# Supplementary Note: Nanobody Mutations at a Helical Site on a DUF721 Domain Protein

The target is a DUF721 domain-containing protein from Flavobacteriales; the sequence shown may be one domain of it.

Target: MRSQEKSIGEILKLMTREYGMELKLLQAQAIDAWYSEVPPVFKEHISEVFMLERKLIVRLDDDVLRHELHYHRSTLVERINGHLDRPLVQEIILK

The binder is a nanobody of 118 residues, numbered sequentially along the chain shown.

Starting design: QVQLVEYGGGSVQAGGYLRLSCVASGSVSSIVSTGWYRQAPGKERELVASIITGLDPAYADSVKGRFTISRDNAKNTVYLQMNSLKPEDTAVYYCAAFAGGRGSGSYWGQGTQVTVSS

Folding the sequences together gives this model.
Amino acid sequence: MRSQEKSIGEILKLMTREYGMELKLLQAQAIDAWYSEVPPVFKEHISEVFMLERKLIVRLDDDVLRHELHYHRSTLVERINGHLDRPLVQEIILK
Amino acid sequence: QVQLVEYGGGSVQAGGYLRLSCVASGSVSSIVSTGWYRQAPGKERELVASIITGLDPAYADSVKGRFTISRDNAKNTVYLQMNSLKPEDTAVYYCAAFAGGRGSGSYWGQGTQVTVSS
């Protein structure tokens, strides 16, 4: 089989798109991993979960829950990254 | 609903030990986290130890290596083993739990006094 020759610009576009897709997949996987590592009932008290670069942002509506999760952040970072092909999450921000 | 009652407070000399118990009743199967907090006179309440279902226990730096939190599911009880006690550990100790489902939210015990004399 013979493939069509691609310009350097076309190759760079494909590589940039592939990198962007990989990052979006890792970020989505990090959010899924968060929910798999915390008790399912926490979902009712989480108003937002999203990635901002390498920070996982979690907004909570309960002070006890927020305080207790704060002390577990390092463990959760390690566990979440363990679900990924390569580590992404540097820190968890609880709001 | 969940009710929490603390036991095991008292007076002890520095270097001593105490074991606190937090006994839960009511909808205990809905409890997913339990923590021990303390409040000294004139200070804000602070978390000292926490256990969340599925995670290893976590501790405040001031008590690491001296305090151990553990759970006995058969008795619906969470313990705080306090070793090498110091006068600065003097406080009212509270347990708090977060429960999901019906009656979702946080619940507090009434507190138990711990006094460590030098």

All structures and binding outcomes here come from computation; none was measured in the laboratory.

## The site and the starting interface

The site lies mostly on target helices. One stretch runs from V41 to H45 and another from V64 to R79, with P39 in a nearby loop and D62 in a strand. It mixes oily residues (F42, V64, L65, L69, L76) with an acid, E68, several histidines and a basic residue, R79.

In the starting model, all three binding loops of the nanobody take part. In CDR1, V32 sits against P39, V41 and F42 of the target, while the backbone of G35 hydrogen-bonds to E68. In CDR2, S50 hydrogen-bonds to E68 and H72, I52 and L55 cover oily surface, and the backbones of G54 and D56 reach R79 and H72. In CDR3, F98 lies against F42, H45, D62 and L65, and S106 touches V64. The framework residue Y37 also hydrogen-bonds to E68.

Each design below carries one or more mutations and is compared with the best design so far, which begins as the starting design.

## CDR1 and CDR2 around E68, H72 and R79

The first design combines S to H at position 33, G to D at position 54 and D to Q at position 56. Predicted affinity falls far, and the best design so far is unchanged. Before the change, S33 only grazes the target's E68, while G54 and D56 bond through their backbones to R79 and H72. The model finds no dependable placement for the variant. Losing the negative charge of D56 near basic R79 may contribute, but the three mutations cannot be separated.

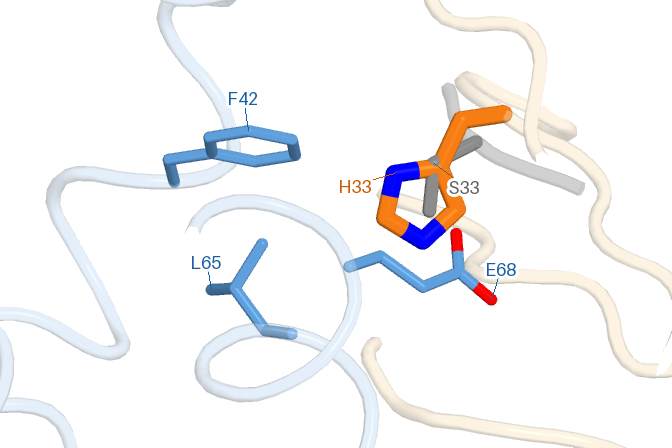
The S to H mutation at position 33, near target residues F42, L65 and E68, with the old side chain in gray, the new one in orange and the target's residues in blue. These views use one predicted model apiece and draw its polar contacts as dashes; the description keeps to bonds found in a majority of the models.

The next design carries S to Q at position 33, D to N at position 56 and S to D at position 106. It is predicted to impair binding severely, so the starting design still stands. S33 and D56 have the roles just described, and S106, in CDR3, rests on the target's V64. Again no trustworthy pose emerges. Aspartate at 106 brings a negative charge to a region that already holds the acid D62, a plausible but unisolated cause.

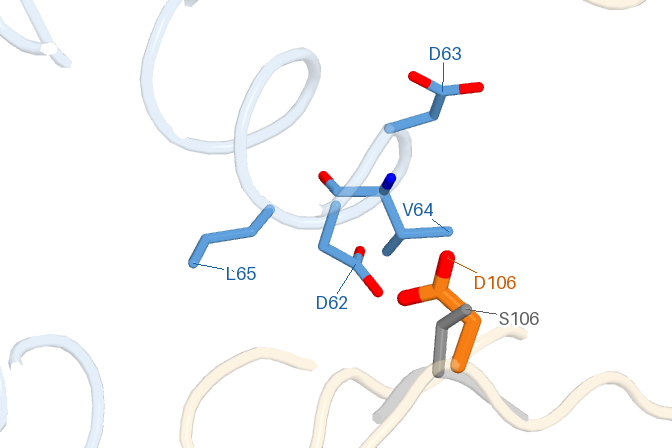
The S to D mutation at position 106, laid onto the earlier design's pose, with target residues D62, D63, V64 and L65.

## Positions 58 and 98

Here T becomes G at position 34, A becomes Y at position 58 and F becomes Y at position 98. Predicted affinity rises, and this becomes the best design so far. In CDR3, Y98 keeps its contacts with F42, H45 and L65 of the target, adds V41 and gains a hydrogen bond to H45, though it gives up D62. Y58 touches Y71 and H72 just as A58 did, and position 34 still only grazes E68. Elsewhere, D56 forms a salt bridge with R79, while the backbone bond from G35 to E68 disappears. Tyrosine's added hydroxyl suits polar H45 and may help, but the gain belongs to the three mutations together.

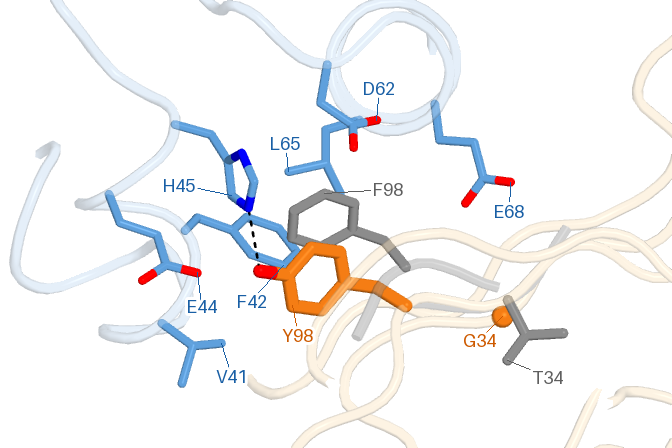
The F to Y mutation at position 98 and T to G at position 34, with target residues V41, F42, E44, H45, D62, L65 and E68.

Two CDR2 mutations follow, I to L at position 52 and Y to L at position 58. The modelled interaction becomes far weaker, and the previous design is kept. I52 had been lying against P39, F42, L69 and H72 of the target, and Y58 against Y71 and H72. With both leucines, the model no longer places the binder reliably. Both replacements are oily, so loss of greasy character does not account for the result, and the contacts do not reveal which mutation matters.

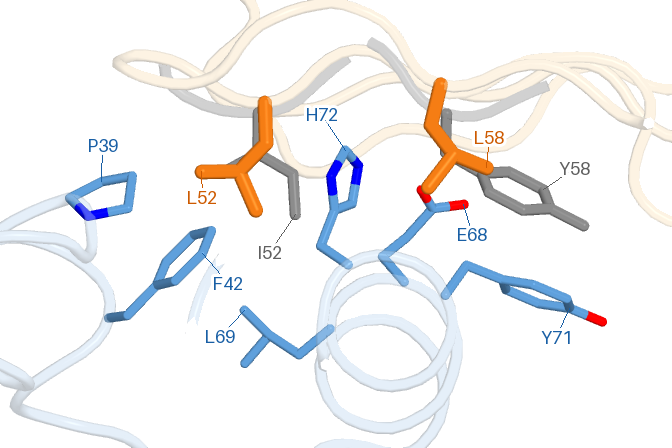
The I to L mutation at position 52 and Y to L at position 58, with target residues P39, F42, E68, L69, Y71 and H72.

Next come S to T at position 33, S to A at position 50 and Y to L at position 98. This design is predicted to bind far worse and is not carried forward. S33 had made only slight contact with F42, L65 and E68. S50 had hydrogen-bonded to the target's E68 and H72, and Y98 to H45. The model offers no reliable pose. Alanine and leucine cannot supply the side-chain hydrogen bonds of serine and tyrosine, which probably hurts, although the share of each mutation is unknown.

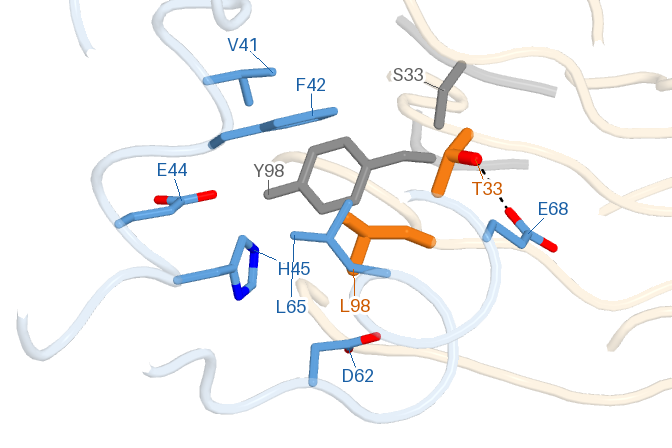
The Y to L mutation at position 98 and S to T at position 33, with target residues V41, F42, E44, H45, D62, L65 and E68.

## CDR1 beside P39, F42 and E68

This design pairs V to P at position 32 with Y to A at position 58. It is predicted to impair binding, and the best design so far stays in place. The contacts at the mutated positions hardly explain this: P32 still meets P39, V41 and F42 of the target, and A58 still meets Y71 and H72. Y37 no longer lies against E68, and D56 loses its salt bridge with R79, while L47 gains contact with H67 and I52 with E68. Proline restricts the backbone, which may disturb CDR1.

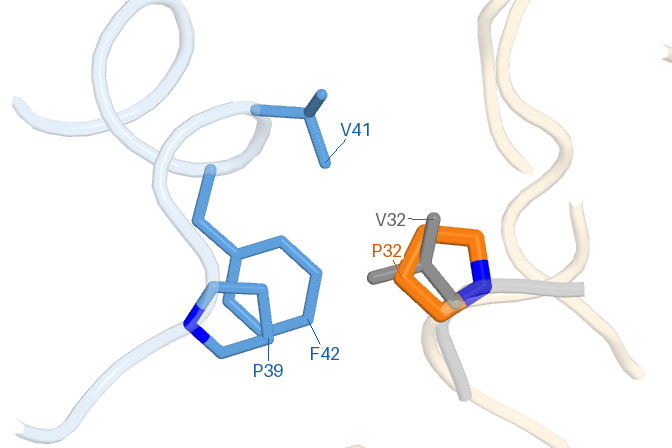
The V to P mutation at position 32, with target residues P39, V41 and F42.

The same Y to A at position 58 now appears with S to A at position 33. Predicted affinity rises, and the pair is carried forward as the best design so far. A33 still only grazes F42 and E68, and A58 keeps its contact with the target's Y71 and H72. The G35 backbone bond to E68 returns, and L47 and S50 again lie against E68. Y37's packing on E68 and the D56 salt bridge with R79 are lost here too, so those losses alone do not doom a design. Which alanine helps is not resolved.

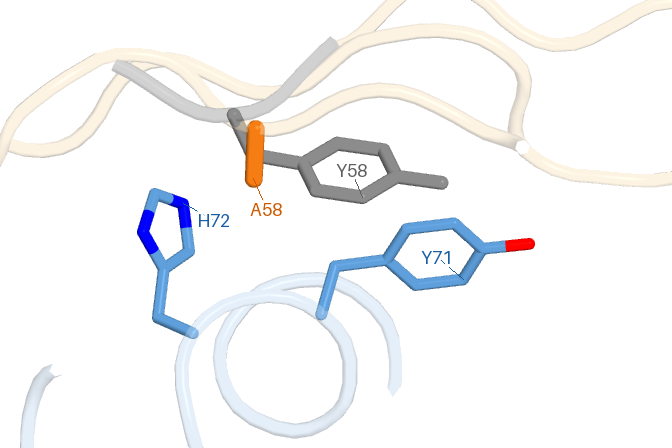
The Y to A mutation at position 58, with target residues Y71 and H72.

A single mutation follows, A to T at position 33. The modelled interaction gets stronger, and this design becomes the best so far. Where A33 barely met the target, T33 lies against F42, L65 and E68 and hydrogen-bonds to E68. The backbone of G34 now bonds to E68 as well, and S50 adds a backbone bond to H72 while its side chain turns to the backbone of E68. V32 loses F42, and L47 loses E68. Threonine is small and carries both a methyl and a hydroxyl group, which plausibly suits this mixed oily and polar spot.

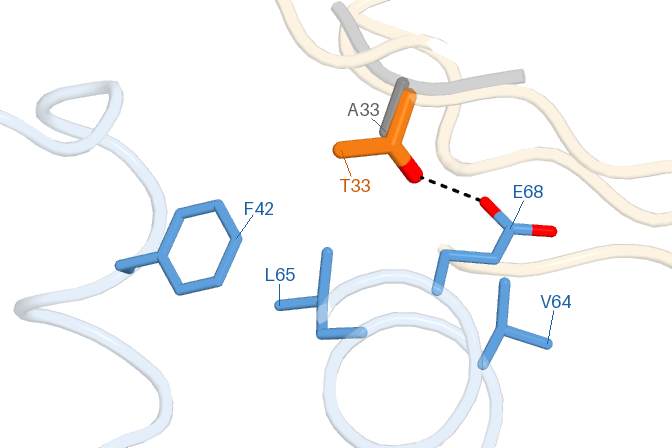
The A to T mutation at position 33, with target residues F42, V64, L65 and E68.

Position 33 changes again, from T to Y. Predicted affinity drops by a wide margin, and T33 is retained. The threonine's contacts with F42, L65 and E68 of the target have no dependable counterpart, because the model cannot settle the variant. Tyrosine also has a hydroxyl, so polarity is not what is missing; its much larger ring is the likelier problem.

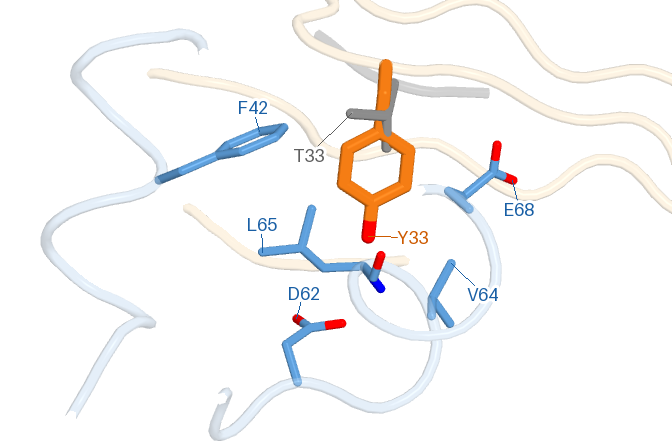
The T to Y mutation at position 33, with target residues F42, D62, V64, L65 and E68.

## CDR2 beside L76 and R79

Three CDR2 positions change together: S to G at position 50, L to I at position 55 and D to K at position 56. The design is predicted to bind far worse, leaving the best design so far as it was. S50 had been bonding to E68 and H72, L55 had covered H72, L76 and R79 of the target, and D56 had held H72 through its backbone. None of this survives in a reliable pose. Lysine places a positive charge near positive R79, and glycine removes the serine hydroxyl; either could contribute.

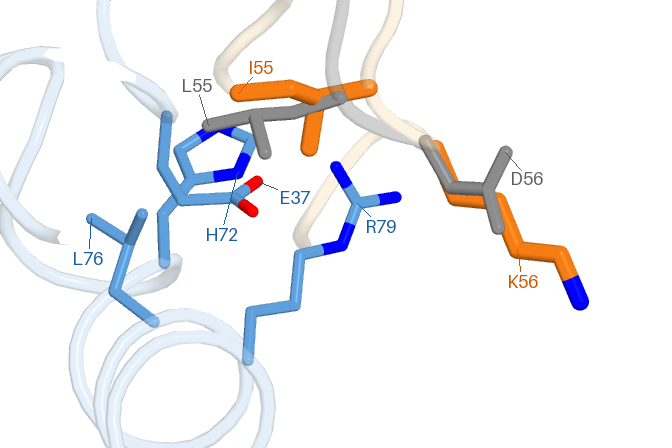
The L to I mutation at position 55 and D to K at position 56, laid onto the earlier design's pose, with target residues E37, H72, L76 and R79.

## Position 33 and the tyrosine at 98

At position 33, T is now replaced by K. This is predicted to impair binding severely, and T33 stays. A positive charge might seem a natural partner for the target's acidic E68, yet the model produces no convincing complex. Lysine is longer than threonine and carries a charge close to oily F42 and L65, which may outweigh any attraction to E68.

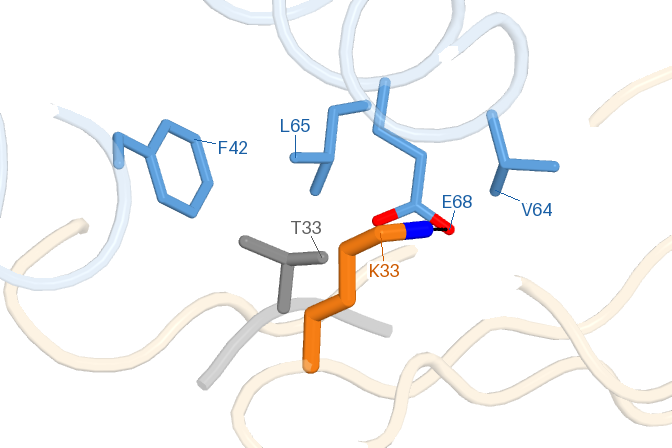
The T to K mutation at position 33, with target residues F42, V64, L65 and E68.

Y to H at position 98 is tested alone. Predicted affinity falls far, so Y98 remains, even though the variant's pose looks familiar. H98 still touches V41, H45 and L65 and still hydrogen-bonds to the target's H45, but it loses D62. Further away, T33 loses L65 and the G34 backbone loses its bond to E68. S50 bonds to E68 differently, while L47 and I52 gain contacts with E68 and F42. Histidine's smaller ring may fill the site less well, though these modest changes do not fully explain so large a fall.

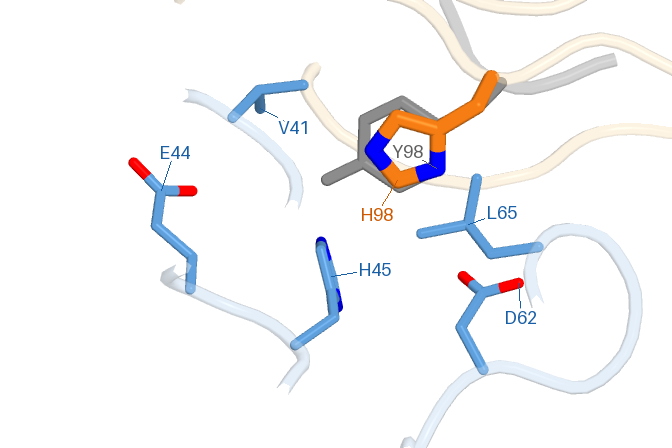
The Y to H mutation at position 98, with target residues V41, E44, H45, D62 and L65.

## The glycines of CDR1 and position 50 of CDR2

One design joins T to Y at position 33 with G to N at position 34. The modelled interaction is far weaker, and neither change is kept. T33 had been in contact with F42, L65 and E68 of the target, and the G34 backbone had bonded to E68; no reliable pose replaces them. Tyrosine at 33 already fails alone in the predictions, probably because of its size, so this result says little about asparagine.

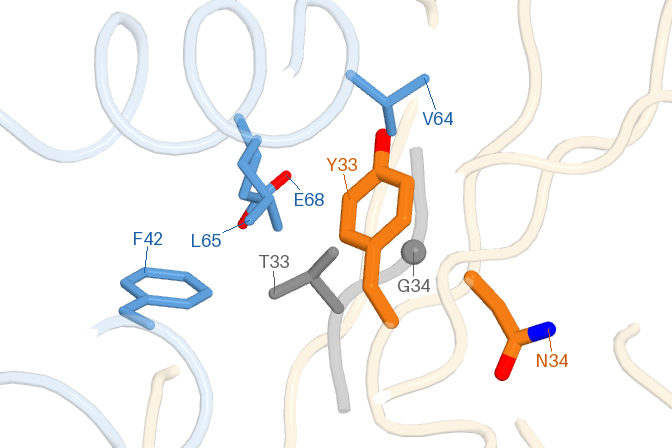
The T to Y mutation at position 33 and G to N at position 34, with target residues F42, V64, L65 and E68.

Another combines G to S at position 34, S to I at position 50 and A to P at position 96. Binding is predicted to suffer heavily, and the best design so far holds. S50 had bonded to the backbone of E68 and to H72 on the target, and A96 in CDR3 had rested on V64. The variant has no dependable pose. Isoleucine is bulkier than serine and cannot hydrogen-bond through its side chain, a likely but not isolated handicap.

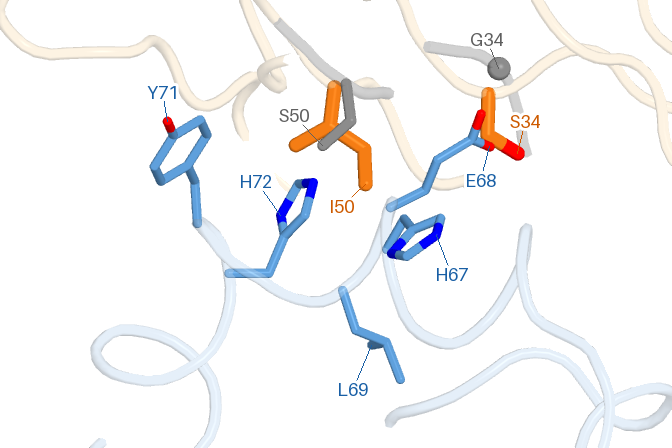
The S to I mutation at position 50 and G to S at position 34, laid onto the earlier design's pose, with target residues H67, E68, L69, Y71 and H72.

The following design has S to Q at position 50, T to S at position 53 and Y to E at position 59. It shows a large predicted loss of affinity and is set aside. T53 had only skimmed the target's P39, and Y59 only Y71, so S50 had the most contact to lose. Glutamine is polar like serine but considerably larger, which suggests that polarity at 50 is not enough. The new charge at 59 may also matter.

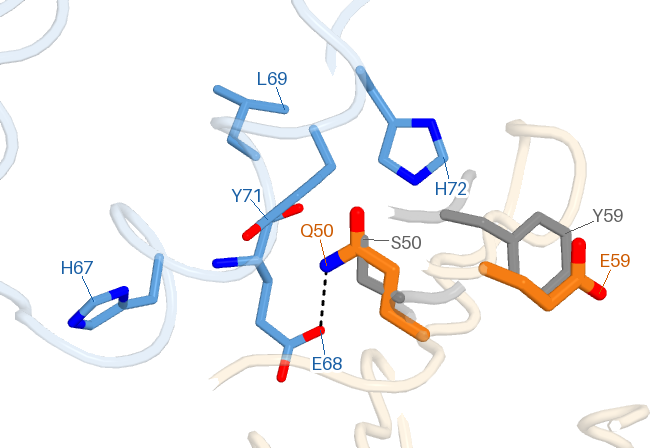
The S to Q mutation at position 50 and Y to E at position 59, with target residues H67, E68, L69, Y71 and H72.

Now S becomes D at position 50, I becomes Y at position 52 and L becomes E at position 55. Predicted affinity collapses, and the existing CDR2 is kept. I52 had covered P39, L69 and H72 of the target, and L55 had covered H72, L76 and R79. The model places the variant nowhere with assurance. Aspartate at 50 would bring a negative charge towards acidic E68, a probable source of repulsion, but the other two mutations could be equally damaging.

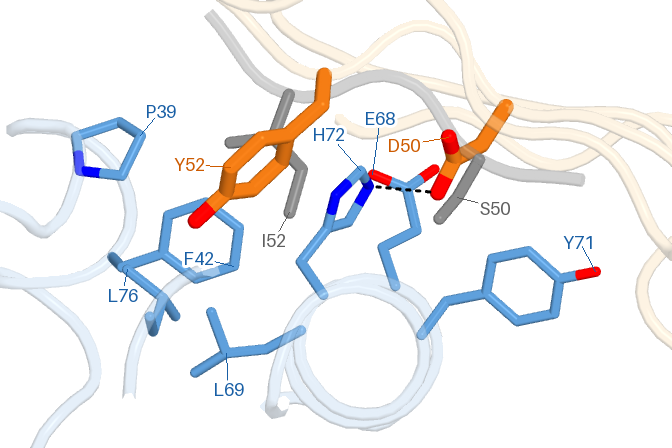
The I to Y mutation at position 52 and S to D at position 50, with target residues P39, F42, E68, L69, Y71, H72 and L76.

## CDR1 and CDR3 around D62 and E68

This design carries G to M at position 34 and S to A at position 106. It is predicted to bind far worse and changes nothing in the best design so far. S106 had hydrogen-bonded to the target's D62 while touching V64, and G34 had bonded to E68 through its backbone. No reliable pose is found. Alanine lacks the serine hydroxyl and methionine is far bulkier than glycine, so both are suspects.

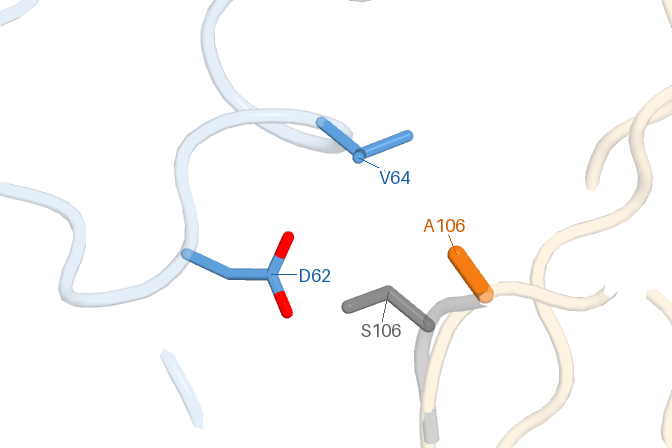
The S to A mutation at position 106, with target residues D62 and V64.

V to L at position 32 and G to E at position 35 come together next. The modelled interaction weakens greatly, and the valine and glycine remain. V32 had been in contact with P39, and the G35 backbone had bonded to the target's E68. The model gives no dependable arrangement. Glutamate at 35 sets one negative charge near another, E68, which probably repels, though leucine's part is untested.

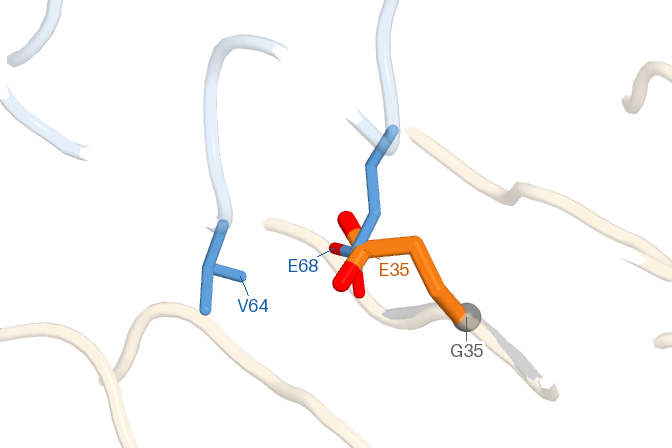
The G to E mutation at position 35, laid onto the earlier design's pose, with target residues V64 and E68.

G to T at position 34 and Y to F at position 98 restore the starting residues at both positions. Predicted affinity falls far, and G34 and Y98 are kept. F98 still lies against H45, D62 and L65 of the target but loses V41 and the hydrogen bond to H45. T34 merely grazes E68, without the backbone bond, and T33 loses both its hydrogen bond to E68 and its contact with L65. V32, L47 and S50 gain some contacts with F42 and E68. Phenylalanine lacks tyrosine's hydroxyl, which fits the lost bond to H45, but the two mutations share the result.

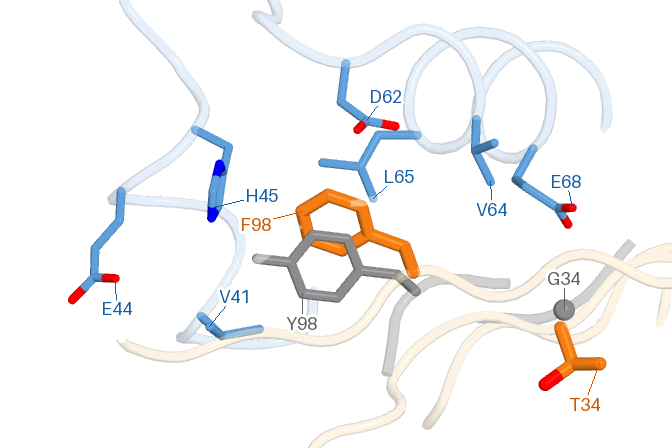
The Y to F mutation at position 98 and G to T at position 34, with target residues V41, E44, H45, D62, V64, L65 and E68.

## The final design

The overall best is the design reached with A to T at position 33. It differs from the start by S to T at 33, T to G at 34 and F to Y at 98; position 58 is alanine again. Its predicted affinity is far higher than that of the starting design.

Final design: QVQLVEYGGGSVQAGGYLRLSCVASGSVSSIVTGGWYRQAPGKERELVASIITGLDPAYADSVKGRFTISRDNAKNTVYLQMNSLKPEDTAVYYCAAYAGGRGSGSYWGQGTQVTVSS

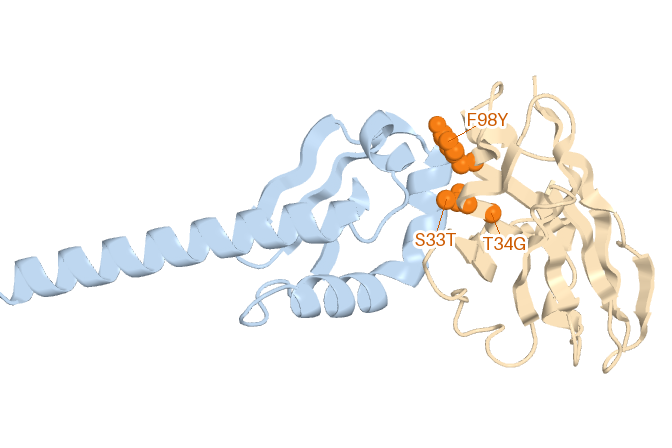
The whole final complex, with the target in pale blue, the binder in pale orange and the side chains that differ from the start shown as orange spheres.

## What this target wants from a binder

The predictions favor a binder that surrounds E68 with small, neutral residues. Position 33 gives the clearest lesson: threonine improves on alanine, while tyrosine and lysine, each tested alone, fail badly. A small side chain with a hydroxyl is favored there. Glycine is favored at 34 and 35, where the backbone meets E68. Every larger residue tried in place of those glycines accompanies a large predicted loss, but always alongside another mutation.

Position 98 calls for tyrosine, which combines an aromatic ring with a hydrogen bond to H45. Histidine alone is predicted to be much worse; leucine and phenylalanine also fare badly, but in combinations.

In CDR2, serine at 50 bonds to E68 and H72, and alanine, glycine, isoleucine, glutamine and aspartate all appear in failed combinations. Oily I52 and L55, and acidic D56, are also best left alone on present evidence, with the same doubt. Position 58 is more forgiving: both alanine and tyrosine occur in improved designs. In CDR3, S106 serves D62 and V64, and neither aspartate nor alanine succeeds there in combination.

What the predictions advise against is bulk at 33, added negative charge near E68 or D62, and the loss of tyrosine at 98. A retained contact is not sufficient evidence of good binding, since histidine at 98 keeps most of its contacts and is still predicted to bind far worse.